Recognition of a DUF4249 family protein by a nanobody

This site on a DUF4249 family protein from Ignavibacteria poses a mixed chemical problem. Its strands and loops set aromatic rings beside charged and polar groups, and a binder must cover the nonpolar surface while compensating any polar group it deprives of water. All structures and outcomes here are computed predictions, untested by experiment.

Target sequence: MKKFLEILLITTMLLFFSLSCREEVIEPNIFVENVNDPVQLNERNSYTFLLNANSFSMDLTVFPFINSSRSRISVTLIDYQAGYAKLTIQDYDNRERYTYFAAEDISLYTDIIDGYIPESVIIRTEDFSGKIKIELRKSL

Starting nanobody: QVQLQESGGGLVQAGGSLRLSCVASGRTIGAVVMVWFRQAPGKERKFVAAIFKGKPTYAESVKGRFTISRDNAKNTVHLQMNSLKPEDTAVYYCHSFKNALSDSYWGKGTQVTVSS

This is the structural model for those sequences.
Amino acid sequence: MKKFLEILLITTMLLFFSLSCREEVIEPNIFVENVNDPVQLNERNSYTFLLNANSFSMDLTVFPFINSSRSRISVTLIDYQAGYAKLTIQDYDNRERYTYFAAEDISLYTDIIDGYIPESVIIRTEDFSGKIKIELRKSL
Amino acid sequence: QVQLQESGGGLVQAGGSLRLSCVASGRTIGAVVMVWFRQAPGKERKFVAAIFKGKPTYAESVKGRFTISRDNAKNTVHLQMNSLKPEDTAVYYCHSFKNALSDSYWGKGTQVTVSS
């Protein structure tokens, strides 16, 4: 009788613990929850673009506040399914100086942009599905 | 001095096939992104297919019907279009740029007309 009550109590406690467990899944590189609703942070010497896309096409031009001819671009893409994202950087004469095509998972791409100030950034997607982060920052 | 020349367009019945070609001159296509776009009358230019590093990607509306491929020996990109529909009627443009450095070019286009 007493051992049965002890086993029942322990079993009930274990069931309560398993039922009380909340699983919070934090995916690496989830930057936004809203689908097809890009987020931009355009700060002094730092630009960030975040998108959670499902069959999304867009064309966005931004004018970052980078006051240097040397900057670093970074691209992360997870959960790629379809389409592409394209980044284009223009100088003060509207000459295209840099283009990056993203159509696969990218854990981290980085590159240095040197010899011009990035006056405008054009971010285009075409039937794009995936989670992408694009960063452009002043490099020292 | 870089030129892209599309060919292979024409009139075809619905359900038919066409093969478009884009021949590049003044650059080698092996290291660049190659893209097909199309533009129907009165509409904006829309993505069809792209190929980079031998990996293709497609617009949802053409997936399973169109195939993009590259022939490096002929410096040519092809678009095989099967099971054509009237909504595929458009001018088809070839587009090329280098990844990580911008050097962007467009062809003059080739007309594809799909009759019912």

Numbering runs sequentially along each chain and follows no antibody scheme. Residues belong to the binder unless marked as the target's. Each candidate is made from and compared with the template, the best design so far.

1. Under Leu101→Gly, Ser102→Ala and Asp103→Gly in CDR3, predicted affinity rises. Leu101 only grazes the target, whereas Gly101 forms a main-chain hydrogen bond with target Thr99, perhaps because glycine lets the loop bend against the strand. Ala102 keeps contact with target Arg97, and position 103 stays unengaged. This candidate becomes the template.

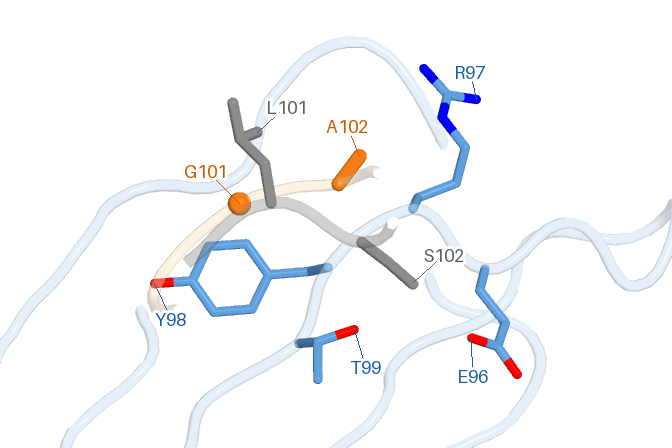
Ser102→Ala and Leu101→Gly beside target Glu96 to Thr99, with old side chains gray, new ones orange and target residues blue. The close-ups each come from a single predicted structure, whose polar contacts are dashed; a bond that most other predictions lack is treated as absent in the text.

2. Taken together, Asn99→Phe, Gly101→Ser and Gly103→Tyr appear to disfavor modelled binding strongly. In the template, Asn99 lies against target Tyr100 and Phe101 and hydrogen-bonds to the latter's backbone, which a phenyl ring cannot do. The candidate has no reliable placement, so the cause remains uncertain.

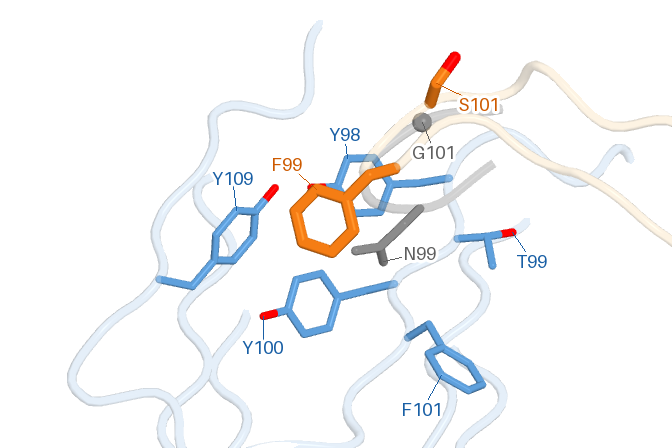
Asn99→Phe and Gly101→Ser, with target Thr99, Tyr100 and Phe101.

3. Once Lys55→Trp in CDR2 and Ala100→Ile and Ser104→Arg in CDR3 are made, the predicted interaction is severely undermined. The original residues hydrogen-bond to target Ala103, Thr99 and Glu96, respectively. Their bulkier replacements may not fit, but no trustworthy arrangement emerges to show this.

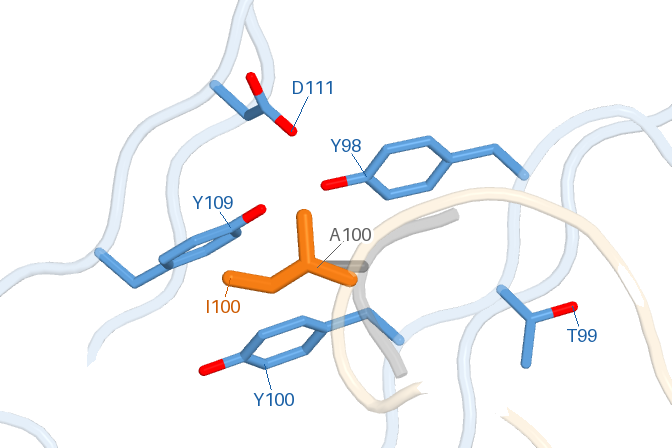
Ala100→Ile, with target Tyr98, Thr99, Tyr100 and Tyr109.

4. Under Thr57→His in CDR2 and His95→Lys and Gly101→Gln in CDR3, computed affinity falls. His57 gains a hydrogen bond to target Tyr80, but Lys95 replaces a hydrogen bond to target Lys86 with a neighboring positive charge. Gln101 also loses the main-chain bond to target Thr99. These costs plausibly outweigh the gain.

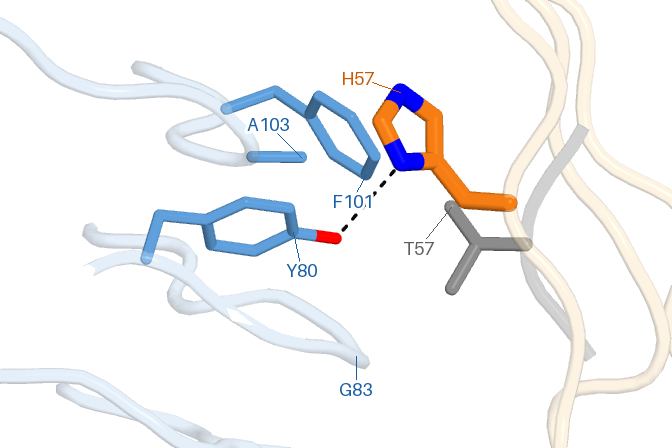
Thr57→His, with target Tyr80, Gly83, Phe101 and Ala103.

5. As a set, Lys55→Gly, Gly101→Pro and Ala102→Ser appear to disfavor predicted binding. The three positions release target Ala103, Thr99 and Arg97, respectively. Proline has no amide hydrogen and restricts the backbone, which probably makes it ill suited to pairing with this strand.

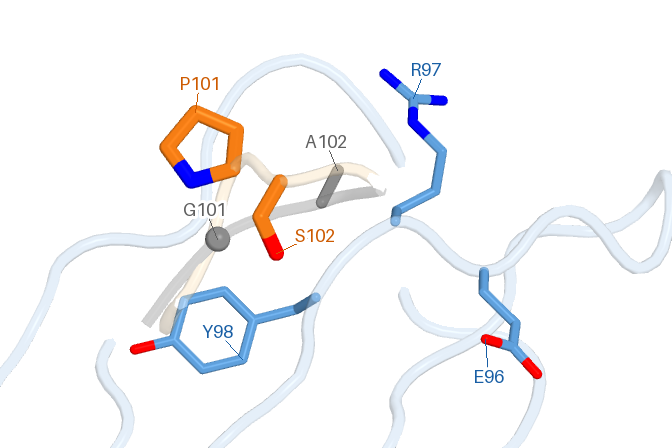
Ala102→Ser and Gly101→Pro, with target Glu96, Arg97 and Tyr98.

6. Once Val33→Ala in CDR1, His95→Gly and Ala100→Thr are made, the modelled interaction is weakened. Ala33 still meets target Phe101, but Gly95 lacks the side chain that bonded to target Lys86, and Thr100 loses the main-chain bond to target Thr99. Either loss could contribute.

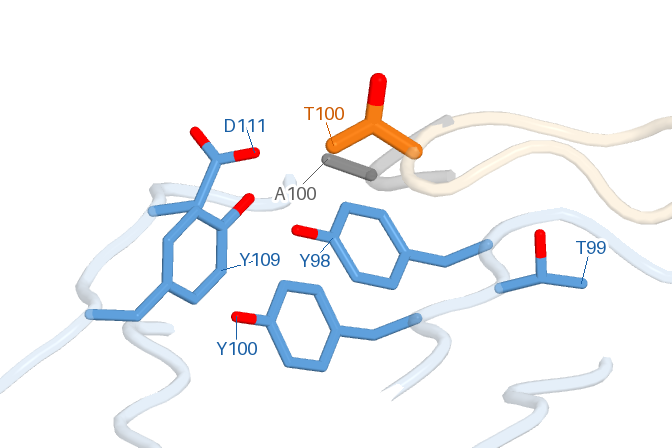
Ala100→Thr, with target Thr99, Tyr109 and Asp111.

7. Under Ala50→Leu in CDR2 and Gly101→Pro, expected affinity drops sharply. Leucine reaches target Tyr84 and Phe101, where alanine has no steady contact. However, the bonds from position 101 to target Thr99 and from His95 to target Lys86 disappear, and the added nonpolar contact apparently cannot compensate.

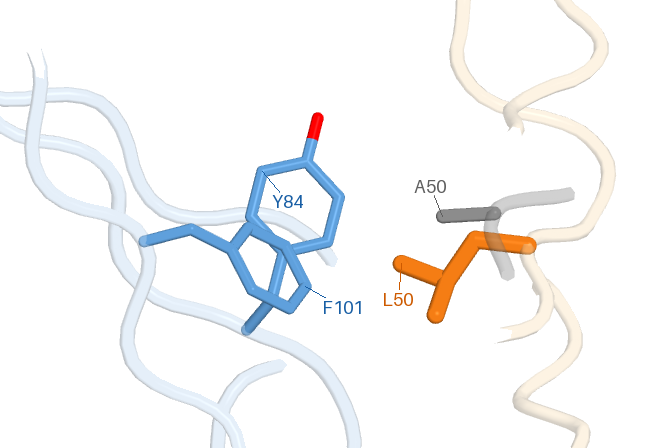
Ala50→Leu, with target Tyr84 and Phe101.

8. In combination, Val33→Trp, Asn99→Leu and Gly101→Ile appear to disfavor computed binding heavily. The binder cannot be placed with confidence. All three positions normally lie against the strand bearing target Thr99 and Phe101, so crowding and lost hydrogen bonding are both possible causes.

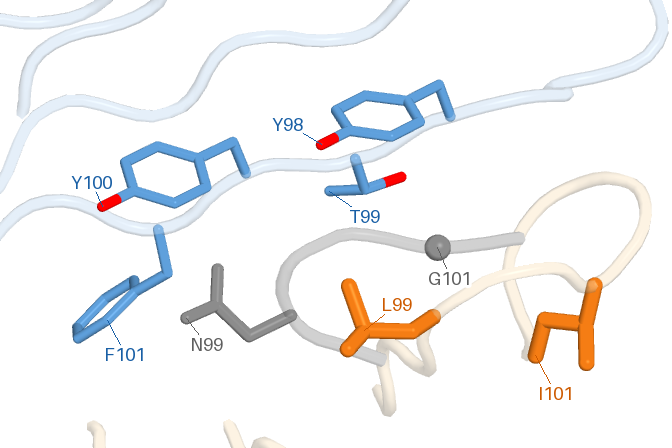
Asn99→Leu and Gly101→Ile laid onto the template's pose, with target Tyr98 to Phe101.

9. Once His95→Gln and Asn99→Leu are made, the predicted interaction is greatly weakened, and its geometry becomes uncertain. The original side chains hydrogen-bond to target Lys86 and the backbone of target Phe101. Leucine approximates asparagine's size without its amide, suggesting a need for polarity, although Gln95 may share responsibility.

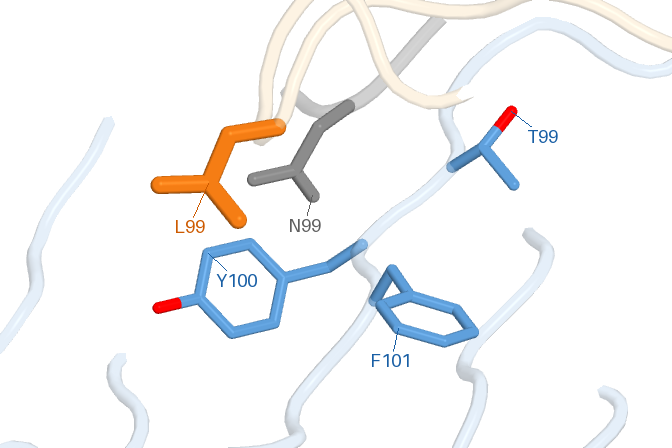
Asn99→Leu, with target Thr99, Tyr100 and Phe101.

10. Under Val35→Ile in CDR1 and Ala100→His, modelled affinity moves upward. Isoleucine's extra carbon turns a glancing touch on target Tyr84 into close contact. His100 retains the main-chain bond to target Thr99, while its ring rests against target Tyr100 and Tyr109 and hydrogen-bonds to the latter. Either mutation may help, and both enter the template.

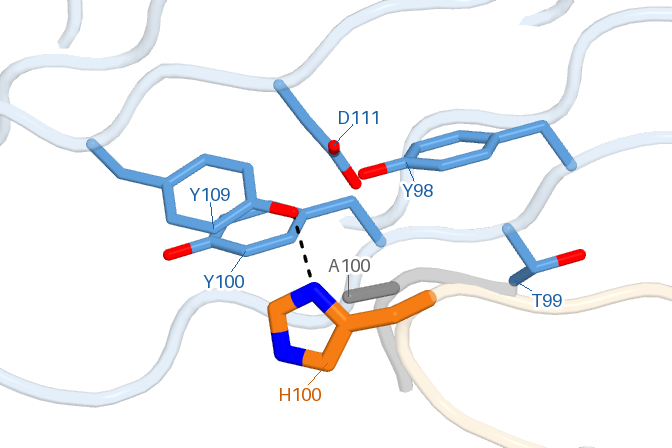
Ala100→His, with target Thr99, Tyr100 and Tyr109.

11. Taken as a pair, Ile35→Phe and Asn99→Gly appear to disfavor predicted binding strongly. No dependable binding mode is found. Phenylalanine may overfill the space beside target Tyr84, while glycine removes the side-chain amide that bonds to the backbone of target Phe101.

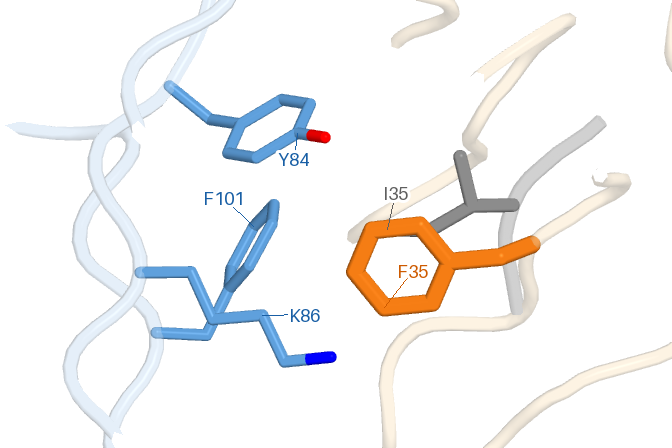
Ile35→Phe, with target Tyr84, Lys86 and Phe101.

12. Once His95→Glu, Phe97→Gln and Asn99→Tyr are made in CDR3, the computed interaction is severely undermined. Glu95 forms a salt bridge with target Lys86, but Gln97 gives up phenylalanine's contacts with target Thr99 and Phe101. Tyr99 bonds to target Phe101 through its main chain, and His100 loses its bond to target Thr99. A favorable charge pair seems unable to offset the disturbed fit.

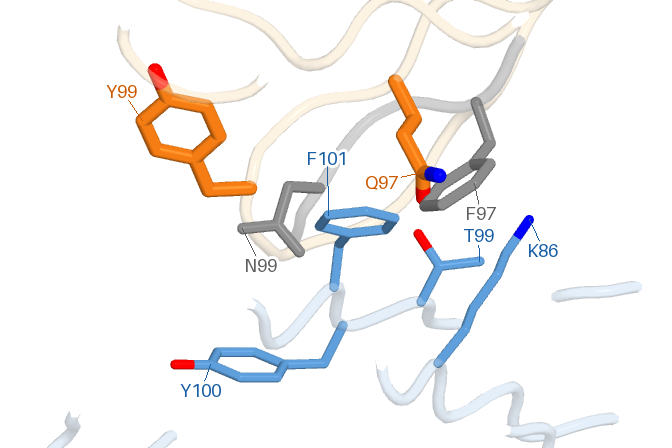
Asn99→Tyr and Phe97→Gln, with target Lys86, Thr99, Tyr100 and Phe101.

13. Under Thr57→Ser, Phe97→Arg and Ala102→Ser, predicted affinity falls steeply, and the binder shifts. Arg97 still touches target Phe101 and hydrogen-bonds to target Thr99, but brings positive charge near target Lys86, a likely penalty. Ser57 exchanges target Gly83 for target Ala103 as its backbone partner, and Ser102 releases target Arg97.

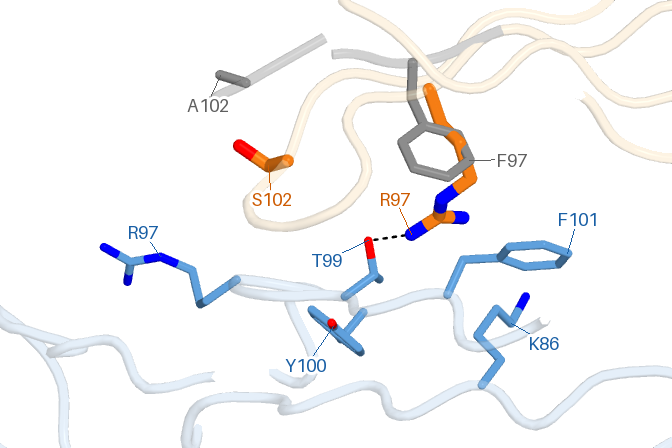
Phe97→Arg and Ala102→Ser, with the old binder laid onto the new pose beside target Lys86, Arg97 and Phe101.

14. Together, Val32→Leu in CDR1 and Lys55→Gly and Pro56→Thr in CDR2 appear to favor modelled binding. None of the new residues steadily contacts the target, and the salt bridge from Lys55 to target Glu104 is lost, as is the hydrogen bond from His100 to target Tyr109. The benefit may be indirect: Phe52 now reaches target Ala103, and the backbones of Gly103 and Ser104 bond to target Glu96. All three mutations join the template.

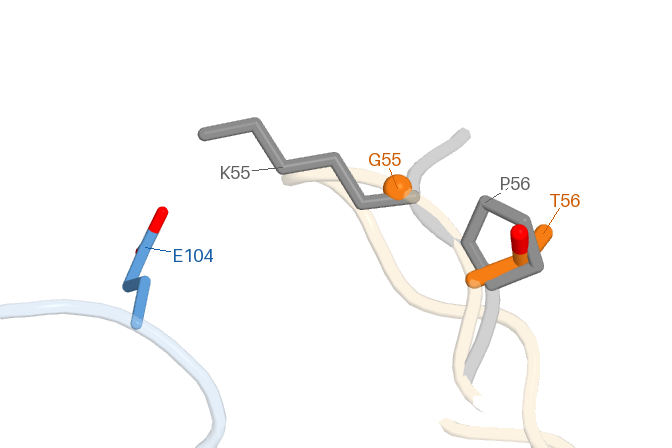
Lys55→Gly and Pro56→Thr, with target Glu104.

15. Once Ala50→Met and Phe52→Leu in CDR2 and Gly101→Ser are made, the expected interaction is greatly weakened. No reliable complex results. Leucine removes a ring that covers target Phe101 and Ala103, methionine adds bulk nearby, and serine may hinder pairing with target Thr99. Their effects cannot be separated.

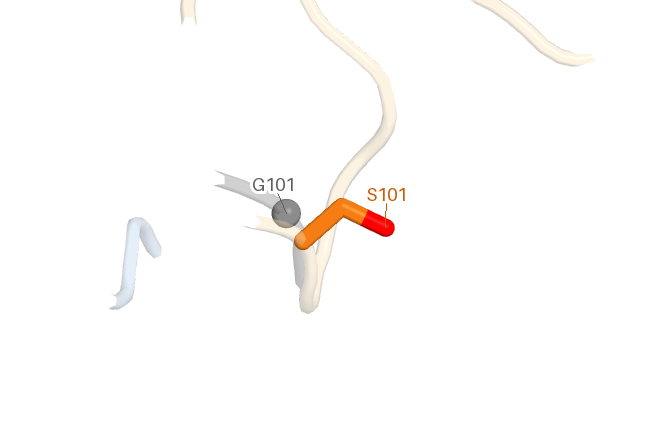
Gly101→Ser, with no target residue near enough to be drawn.

16. Under Ile35→Leu, His100→Tyr and Ala102→Tyr, computed affinity moves far downward. The mutated positions keep their partners, and Tyr102 adds contact with target Glu96, so local contacts explain little. Elsewhere, His95 loses its bond to target Lys86 and Gly103 its bond to target Glu96, suggesting that the larger rings displace the loop.

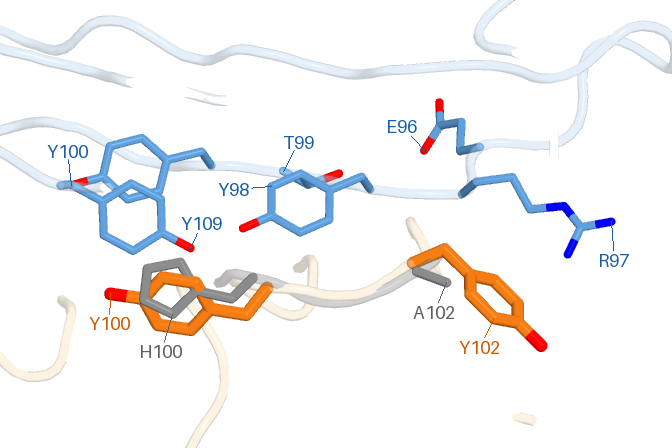
His100→Tyr and Ala102→Tyr, with target Glu96, Arg97, Tyr100 and Tyr109.

17. Jointly, Ile35→Ala, Ala102→Ser and Gly103→Ile appear to disfavor predicted binding strongly. The binder's position is unresolved. Alanine may be too short to reach target Tyr84, while the CDR3 mutations may upset the contact with target Arg97 and the main-chain bond to target Glu96.

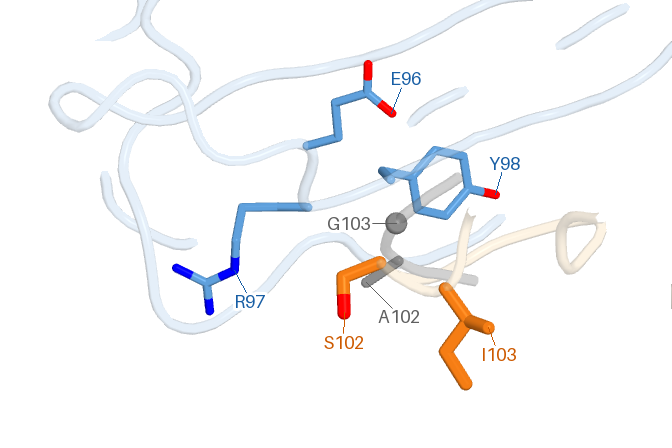
Ala102→Ser and Gly103→Ile, with target Glu96, Arg97 and Tyr98.

18. Once His100→Tyr and Ser104→Tyr are made, the modelled interaction is severely undermined. Position 100 keeps its contacts, but Tyr104 merely leans on target Glu96, to which serine hydrogen-bonds. His95 and Gly103 lose their bonds as in candidate 16, casting suspicion on the shared His100→Tyr without isolating it.

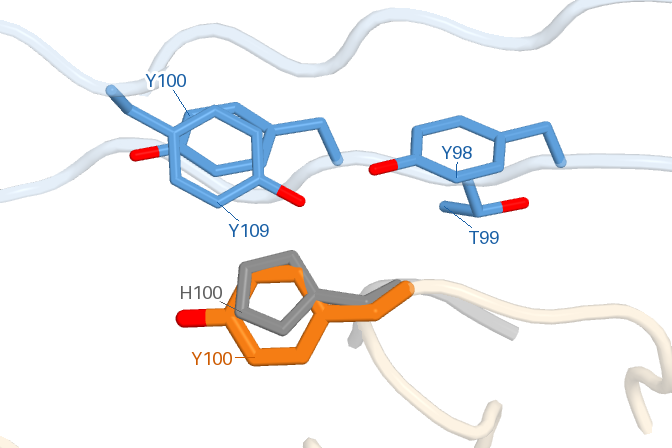
His100→Tyr, with target Tyr98, Thr99, Tyr100 and Tyr109.

The best design is candidate 14, which also carries the mutations of candidates 1 and 10. It is predicted to bind far better than the starting nanobody, with a confidently modelled interface.

Final sequence: QVQLQESGGGLVQAGGSLRLSCVASGRTIGALVMIWFRQAPGKERKFVAAIFKGGTTYAESVKGRFTISRDNAKNTVHLQMNSLKPEDTAVYYCHSFKNHGAGSYWGKGTQVTVSS

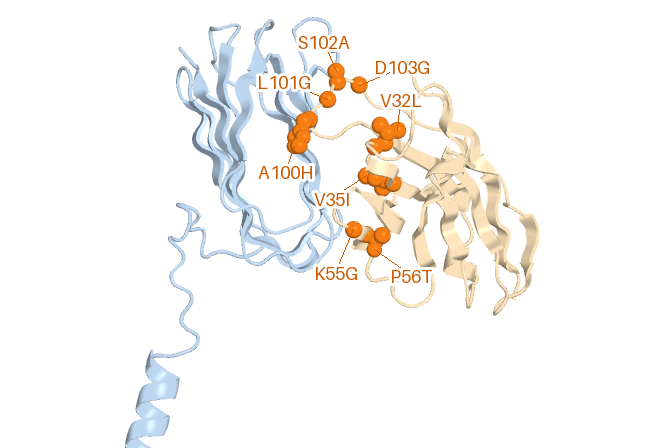
The whole final complex, with the target pale blue, the binder pale orange and side chains that differ from the start as orange spheres.

The predictions favor a CDR3 that follows the target's backbone from Glu96 to Phe101. Asn99 supplies a side-chain amide, His100 combines main-chain pairing with contact against the target's tyrosines, and the small residues Gly101, Ala102, Gly103 and Ser104 continue along target Thr99, Arg97 and Glu96. Beside this polar seam, Val33, Phe52 and Phe97 provide nonpolar cover for target Phe101, as Ile35 and framework Phe47 do for target Tyr84. His95 hydrogen-bonds to target Lys86, while Thr57 and Glu60 engage the target's loops at Gly83 and Asp127.

The predictions disfavor positive charge near target Lys86, replacement of His95, Phe97, Asn99 or Gly101, β-branched residues or tyrosine at position 100, and bulky side chains at positions 102 to 104. Since every candidate combines mutations, these preferences remain inferences. Overall, added nonpolar contact is favored when the hydrogen bonds along the target strand and to target Lys86 survive it.